User: The target is a RusA family crossover junction endodeoxyribonuclease from Deinococcus, possibly a single domain of it, and the binder is a nanobody.

Target: MQTNDVIFEMVLPRRPVSYNARGRPGYRRWKDYIINHAKILWRESILEGSDYYFQIIYICHENPVDVDNIIKGVQDALVGVLYADDVNISDISAHRRFTSEKIIIEELPDKLRNELDNRQQMADTVYFRLCKSRGIGSFT

Starting design: QVQLVESGGGLVQAGGSLRLSCAASGFTSRIDVWYWYRQAPGKEREWVAAINTRRDVTEYADSVKGRFTISRDNAKNTVYLQMNSLKPEDTAVYYCYVQYKNSYWGQGTQVTVSA

Predicted structure:
Amino acid sequence: MQTNDVIFEMVLPRRPVSYNARGRPGYRRWKDYIINHAKILWRESILEGSDYYFQIIYICHENPVDVDNIIKGVQDALVGVLYADDVNISDISAHRRFTSEKIIIEELPDKLRNELDNRQQMADTVYFRLCKSRGIGSFT
Amino acid sequence: QVQLVESGGGLVQAGGSLRLSCAASGFTSRIDVWYWYRQAPGKEREWVAAINTRRDVTEYADSVKGRFTISRDNAKNTVYLQMNSLKPEDTAVYYCYVQYKNSYWGQGTQVTVSA
Repeated sequence: MQTNDVIFEMVLPRRPVSYNARGRPGYRRWKDYIINHAKILWRESILEGSDYYFQIIYICHENPVDVDNIIKGVQDALVGVLYADDVNISDISAHRRFTSEKIIIEELPDKLRNELDNRQQMADTVYFRLCKSRGIGSFT
Repeated sequence: QVQLVESGGGLVQAGGSLRLSCAASGFTSRIDVWYWYRQAPGKEREWVAAINTRRDVTEYADSVKGRFTISRDNAKNTVYLQMNSLKPEDTAVYYCYVQYKNSYWGQGTQVTVSA
């Protein structure tokens, strides 16, 4: 929707790890990767408000992680970095597209478009952003 | 036109040190955030370190904390990765990465740590 209300966004040029792998070392490394990337970019106070919109776009070369299994890991990793509790996220969207699909790149967030335009050999990319939520009618 | 060039890789014994450099050219404005990634054969590329040069903040992967230090020379548009106490597990091609207007990857520099 509107990019003018984006509070925070990141592009992660790597494959996500499914929430179903929680308890395994690879999942912990994935969460630490998100935490550390968010910490380098976000040096502000923990957000105090509520009613946030969280969006994920997953660009997959092959053998996708189910998109719903990416959401929780990313949201949890940001607790204590962006916000105190992910209960304050009231809206969520998650999207998976293959690199082989026709993607209208002008409709993508600039950071994601730029990453896809300049990838040499990387297949998978995860983008996310946090925004203010909108009225429920804007989703219908 | 826009380039990132890594240098400083090589062969070193376990416990040794190397200093990597990444020099940027062709960029028209300041690069605020720089990253080091590495890729061992048969593995996915993994993040190593990052520096935000505007806020003077660094972050490191747990596997390298205390051994590696990222730094910069803004006048030369260059970042460095000082790697101490090297282990065979650090063997990889090391890449410089930035997200400026577009994303840019360097071509990589090989680091090999022998037992």

How does the design sit?

Model: Numbering runs sequentially along each chain, without an antibody scheme. The nanobody's CDR2, CDR1 residue Tyr35, and framework residues Tyr37 and Trp47 lie along the target helix bearing Tyr33, His37 and Ile40, with CDR2 reaching on to Arg43. CDR3 meets the target's Val11, Pro13 and a second helix carrying Asn114 and Glu115. All structures and outcomes here are model predictions, untested by experiment.

User: Is binding gained or reduced with I51L?

Model: Neither; predicted binding is about unchanged. Ile51 in CDR2 only grazes the target's Ile40, and leucine makes no lasting contact, so there seems little to lose. The starting design stays.

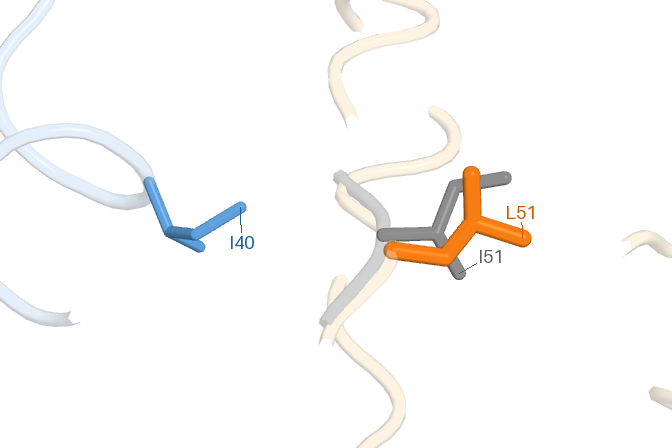
I51L beside the target's Ile40, with the old side chain gray, the new one orange and target residues blue. The close-ups each come from a single predicted structure, whose polar contacts are dashed; the text follows the consensus of the predictions, so the two can differ.

User: I only have budget for variants that improve binding. Does Y97L qualify?

Model: It doesn't; predicted binding goes down. Tyr97 in CDR3 rests against the target's Pro13 and Glu115 and hydrogen-bonds to the latter. Leucine has neither ring nor hydroxyl, and the mutant has no reliable pose from which to read new contacts.

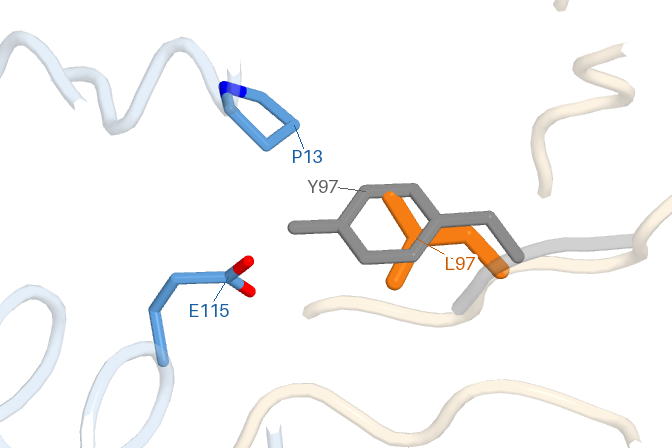
Y97L with the target's Pro13 and Glu115.

User: Would Y97R be preferred over the best design so far?

Model: No, the starting design is predicted to bind far better. Arginine could in principle pair with the target's Glu115, but the model cannot place this mutant confidently. A flexible, charged side chain may be a poor substitute for a ring against Pro13.

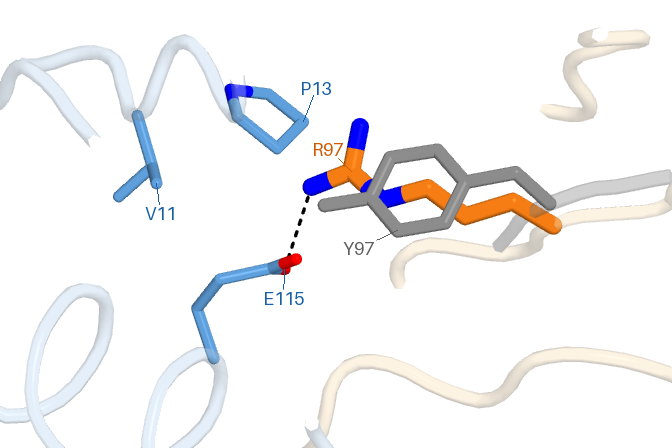
Y97R with the target's Val11, Pro13 and Glu115.

User: Does Y97V gain or reduce binding?

Model: It sharply reduces predicted binding, and the pose is again uncertain. Valine is hydrophobic, but probably too short to fill tyrosine's place against the target's Pro13. Tyr97 stays.

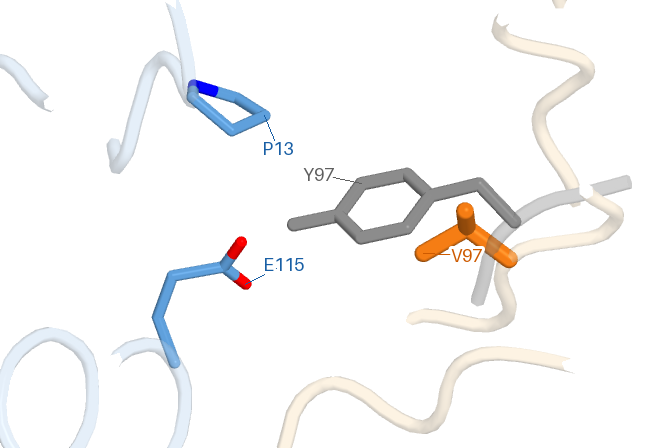
Y97V with the target's Pro13 and Glu115.

User: Does R55K earn a place in my budget?

Model: It doesn't; predicted binding is flat. Arg55 in CDR2 lies against the target's Arg43 and forms a salt bridge with Glu44. Lysine keeps the first contact and loses the second, suggesting that the bridge contributes little.

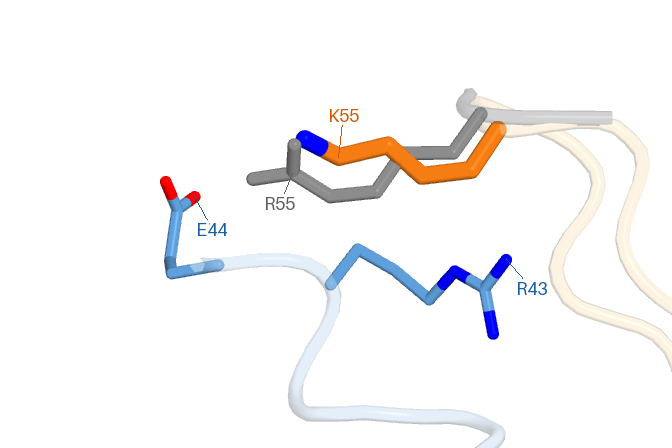
R55K with the target's Arg43 and Glu44.

User: Would the K101R mutant be preferred for engaging the target?

Model: No; neither is predicted to bind better. Lys101 in CDR3 hydrogen-bonds through its backbone to the target's Asn114, which arginine merely brushes. That bond appears dispensable, and the edit is not kept.

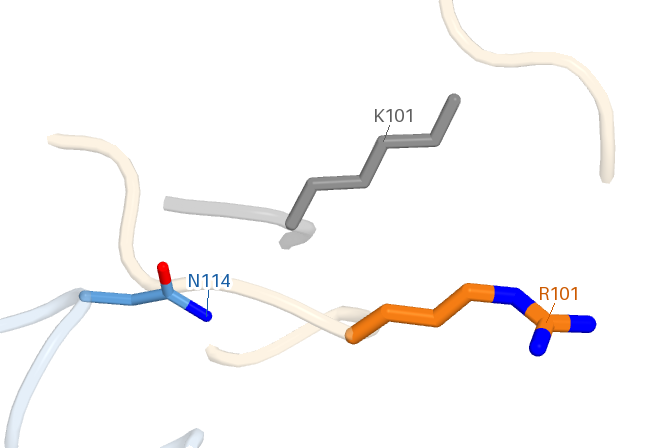
K101R with the target's Asn114.

User: Is binding gained or reduced with R55Y?

Model: Gained, by a large predicted margin. Tyrosine gives up the salt bridge to the target's Glu44 but still lies against Arg43, and the binder's Val33 now reaches the target's Ile40. An aromatic face plausibly suits Arg43 better than another positive charge, since it allows a cation-pi interaction. This becomes the best design so far.

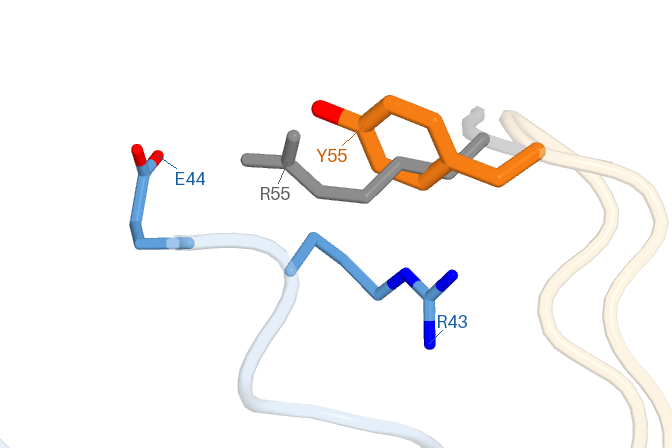
R55Y with the target's Arg43 and Glu44.

User: Does adding E59D qualify as an improvement?

Model: It qualifies; predicted binding goes up. In the Tyr55 design, Glu59 of CDR2 touches the target's Asn36, Lys39 and Ile40, whereas the shorter aspartate touches only Asn36. Elsewhere, the binder's Ser103 gains a backbone-to-backbone hydrogen bond with the target's Lys111, and the binder's Asp62 no longer sits near the target's like-charged Asp32. The shorter side chain may let the nanobody settle more comfortably. E59D is carried forward with R55Y.

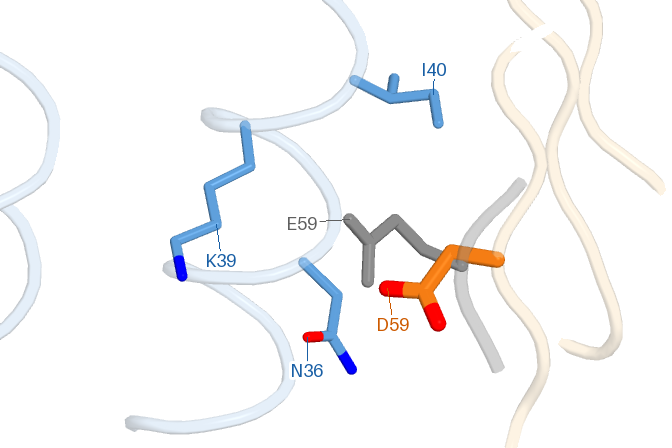
E59D with the target's Asn36, Lys39 and Ile40.

User: Would Y97F be preferred over that design?

Model: No; the two are about level in predicted binding. Phenylalanine keeps the contact with the target's Pro13 but cannot hydrogen-bond to Glu115, and the binder's Asn102 loses its bond to the target's Asp110 backbone. Given the leucine, arginine and valine results, the ring seems to matter more than the hydroxyl. Tyr97 remains.

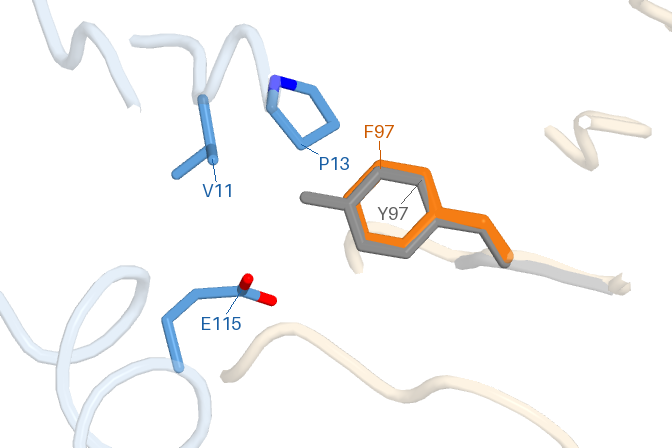
Y97F with the target's Val11, Pro13 and Glu115.

User: Is binding gained or reduced with A50E?

Model: Greatly reduced, the model predicts. Both alanine and glutamate touch the target's Ile40 from CDR2, but in the mutant the binder's Tyr37 stops packing against the target's Tyr33, and Trp47 and Asp59 come away from the target's Asn36. A larger, charged group beside hydrophobic Ile40 probably pries this patch apart.

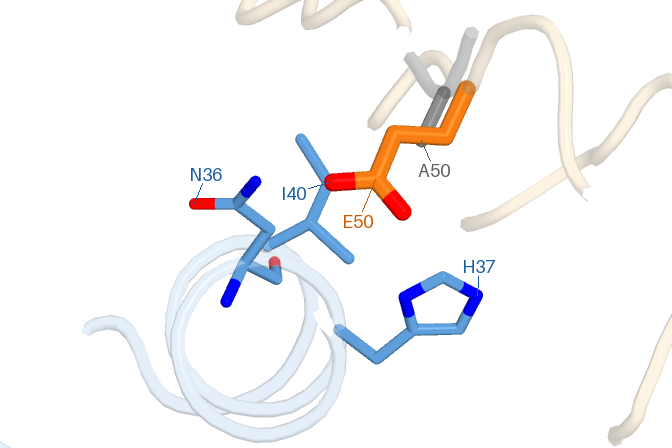
A50E with the target's Asn36, His37 and Ile40.

User: On my budget, does Y55H qualify?

Model: It doesn't; predicted binding drops steeply. Histidine still touches the target's Arg43, but its smaller, more polar ring is probably a poorer partner. CDR3 picks up other contacts while losing the hydrogen bonds from Asn102 to the target's Asp110 and Asn114 backbones, and Ser103's backbone pairing with Lys111. The binder's Asp62 also returns near the target's Asp32.

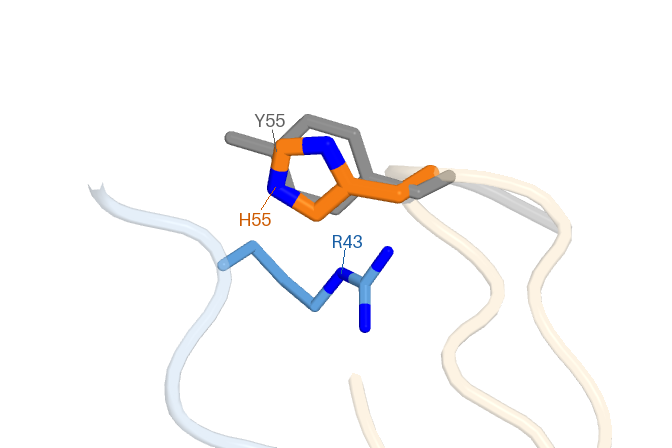
Y55H with the target's Arg43.

User: Would Y55E be preferred over the best design so far?

Model: No, the Tyr55 design is predicted to bind far better. Glutamate forms a salt bridge with the target's Arg43, and the binder's Asp59 forms another with Lys39. However, the same CDR3 bonds vanish as with histidine, and the binder's Arg45 approaches the target's like-charged Arg119. Charge pairing does not seem to replace a large ring here.

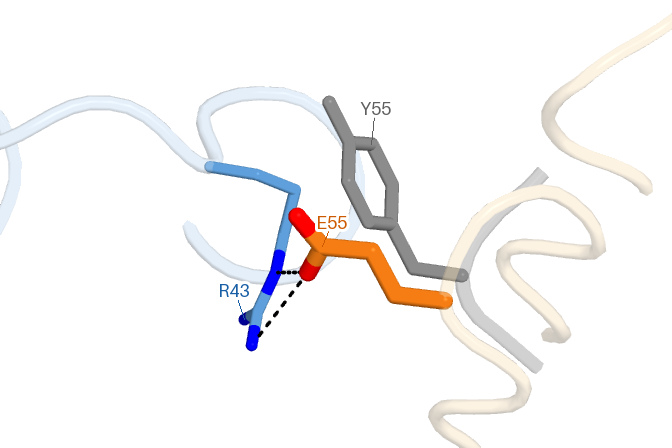
Y55E with the target's Arg43.

User: Does Y35F gain or reduce binding?

Model: It gains predicted binding. Tyr35 in CDR1 rests on the target's His37; phenylalanine keeps that contact and adds Leu41. Removing the hydroxyl likely suits this hydrophobic neighbor, although the binder's Tyr100 loses a backbone hydrogen bond to the target's Lys111. Y35F joins R55Y and E59D in the best design so far.

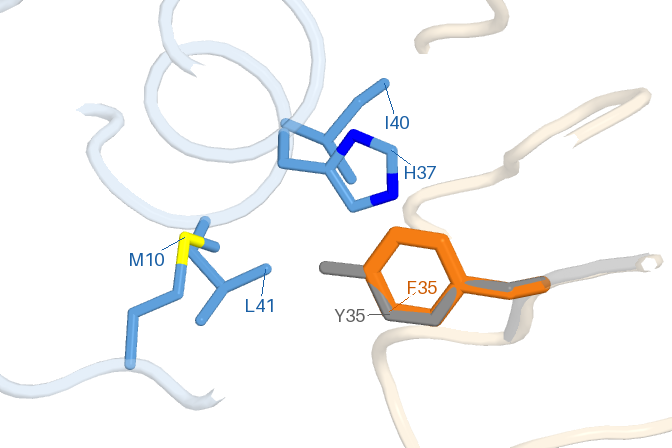
Y35F with the target's Met10, His37, Ile40 and Leu41.

User: Does S103Q qualify for the budget?

Model: It doesn't; predicted binding falls a long way. Ser103 in CDR3 hydrogen-bonds with the target's Lys111, Asn114 and Glu115. Glutamine keeps bonds to Lys111 and Asn114 but loses Glu115 and the backbone-to-backbone pairing with Lys111, while neighboring Asn102 loses its bonds to Asn114. The longer side chain probably keeps the loop from nestling against this helix.

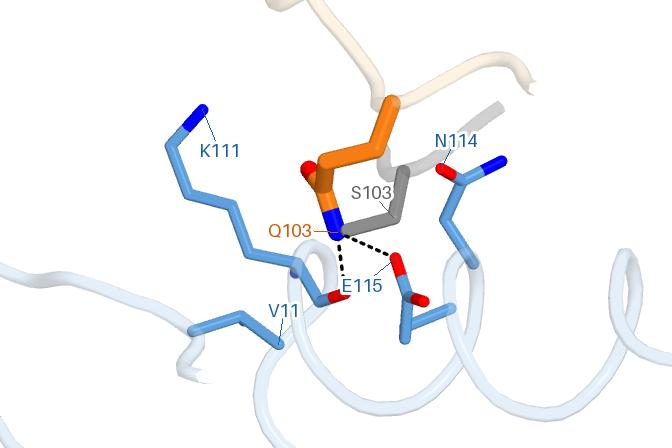
S103Q with the target's Val11, Lys111, Asn114 and Glu115.

User: Would the Y100R mutant be preferred?

Model: No, the best design so far has much better predicted binding. Tyr100 in CDR3 hardly meets the target's Lys111. Arginine gains a backbone hydrogen bond to it, but the binder's Asn102 loses its bonds to the target's Asp110 and Asn114 backbones, and Ser103 loses its backbone pairing with Lys111. Tyrosine may help by supporting the loop's shape.

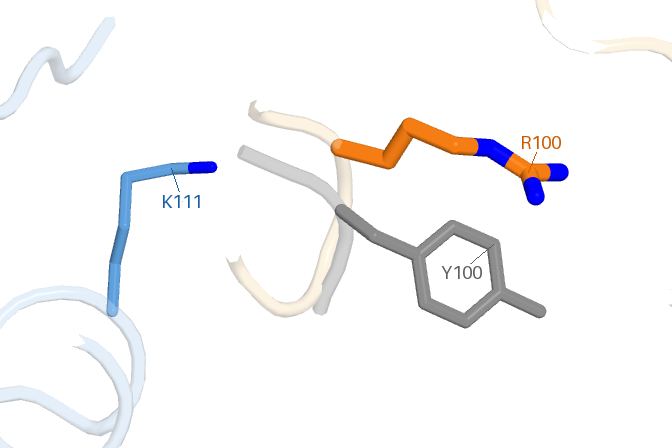
Y100R with the target's Lys111.

User: Is binding gained or reduced with Y100D?

Model: Reduced in the prediction, though less than with arginine. Aspartate makes the same backbone bond to the target's Lys111, and new bonds form to the target's Asn118, Gln120 and Gln121. Yet the binder's Asn102 again loses its bonds to the target's backbone, and Phe35 leaves Leu41. Since both charges fare worse, losing tyrosine is the likelier common cause.

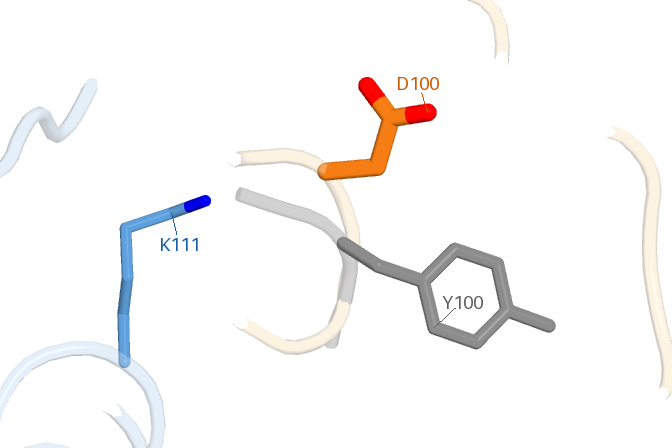
Y100D with the target's Lys111.

User: Does Q99Y qualify as an improvement?

Model: It doesn't; predicted binding goes far down. Gln99 in CDR3 touches the target's Val11 and hydrogen-bonds to its backbone. Tyrosine keeps that bond, adds one to the Glu9 backbone, and presses against Leu41 and Lys111. But the binder's Asn102 loses its bonds to the target's Asp110 and Asn114, suggesting that the bulky ring displaces the loop.

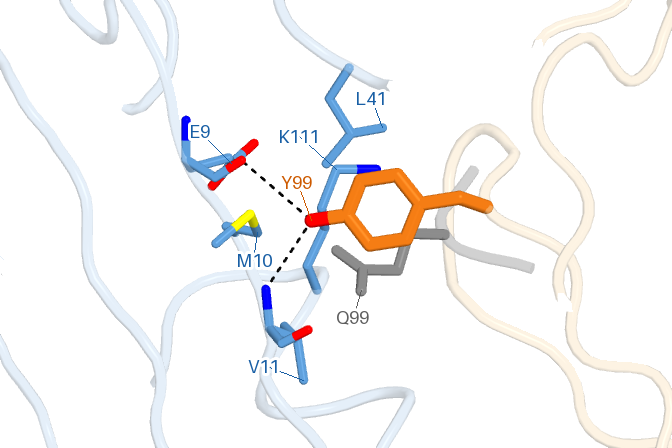
Q99Y with the target's Glu9, Met10, Val11, Leu41 and Lys111.

User: Which design is best overall?

Model: The one carrying Y35F, R55Y and E59D. It is predicted to bind far better than the start, with a confidently modelled interface.

Final design: QVQLVESGGGLVQAGGSLRLSCAASGFTSRIDVWFWYRQAPGKEREWVAAINTRYDVTDYADSVKGRFTISRDNAKNTVYLQMNSLKPEDTAVYYCYVQYKNSYWGQGTQVTVSA

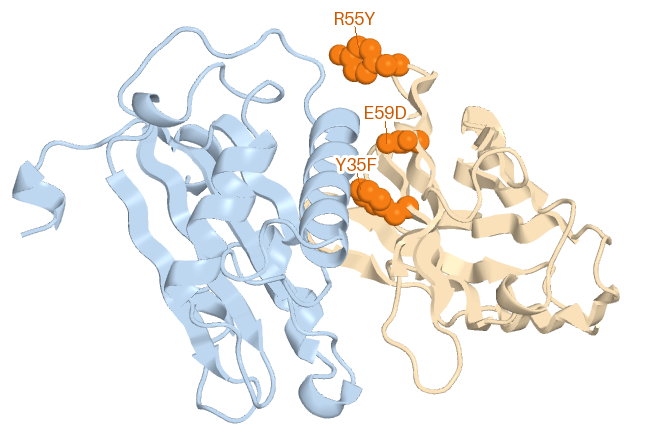
The whole final complex, with the target pale blue, the binder pale orange and the side chains that differ from the start as orange spheres.

User: What does this target want from a binder?

Model: The predictions favor aromatic rings at three binder positions: phenylalanine at 35 against the target's His37 and Leu41, tyrosine at 55 against Arg43, and tyrosine or phenylalanine at 97 against Pro13. The binder's Tyr37, Trp47 and Trp105 also carry the interface, though they were not varied.

Smaller side chains are favored at close quarters: alanine at 50 beside the target's Ile40, aspartate at 59 beside Asn36, and serine at 103 beside Glu115. Keeping the binder's Gln99 and Tyr100 appears to preserve the hydrogen bonds from Asn102 and Ser103 to the target's Asp110 to Glu115 stretch. Binder positions 51 and 101 tolerate the conservative swaps tried.

The predictions argue against losing the ring at 97, histidine or a charge in place of Tyr55, a charge at 50 or 100, and extra bulk at 99 or 103. A new salt bridge or hydrogen bond is a poor trade when CDR3 loses its existing hold on the target.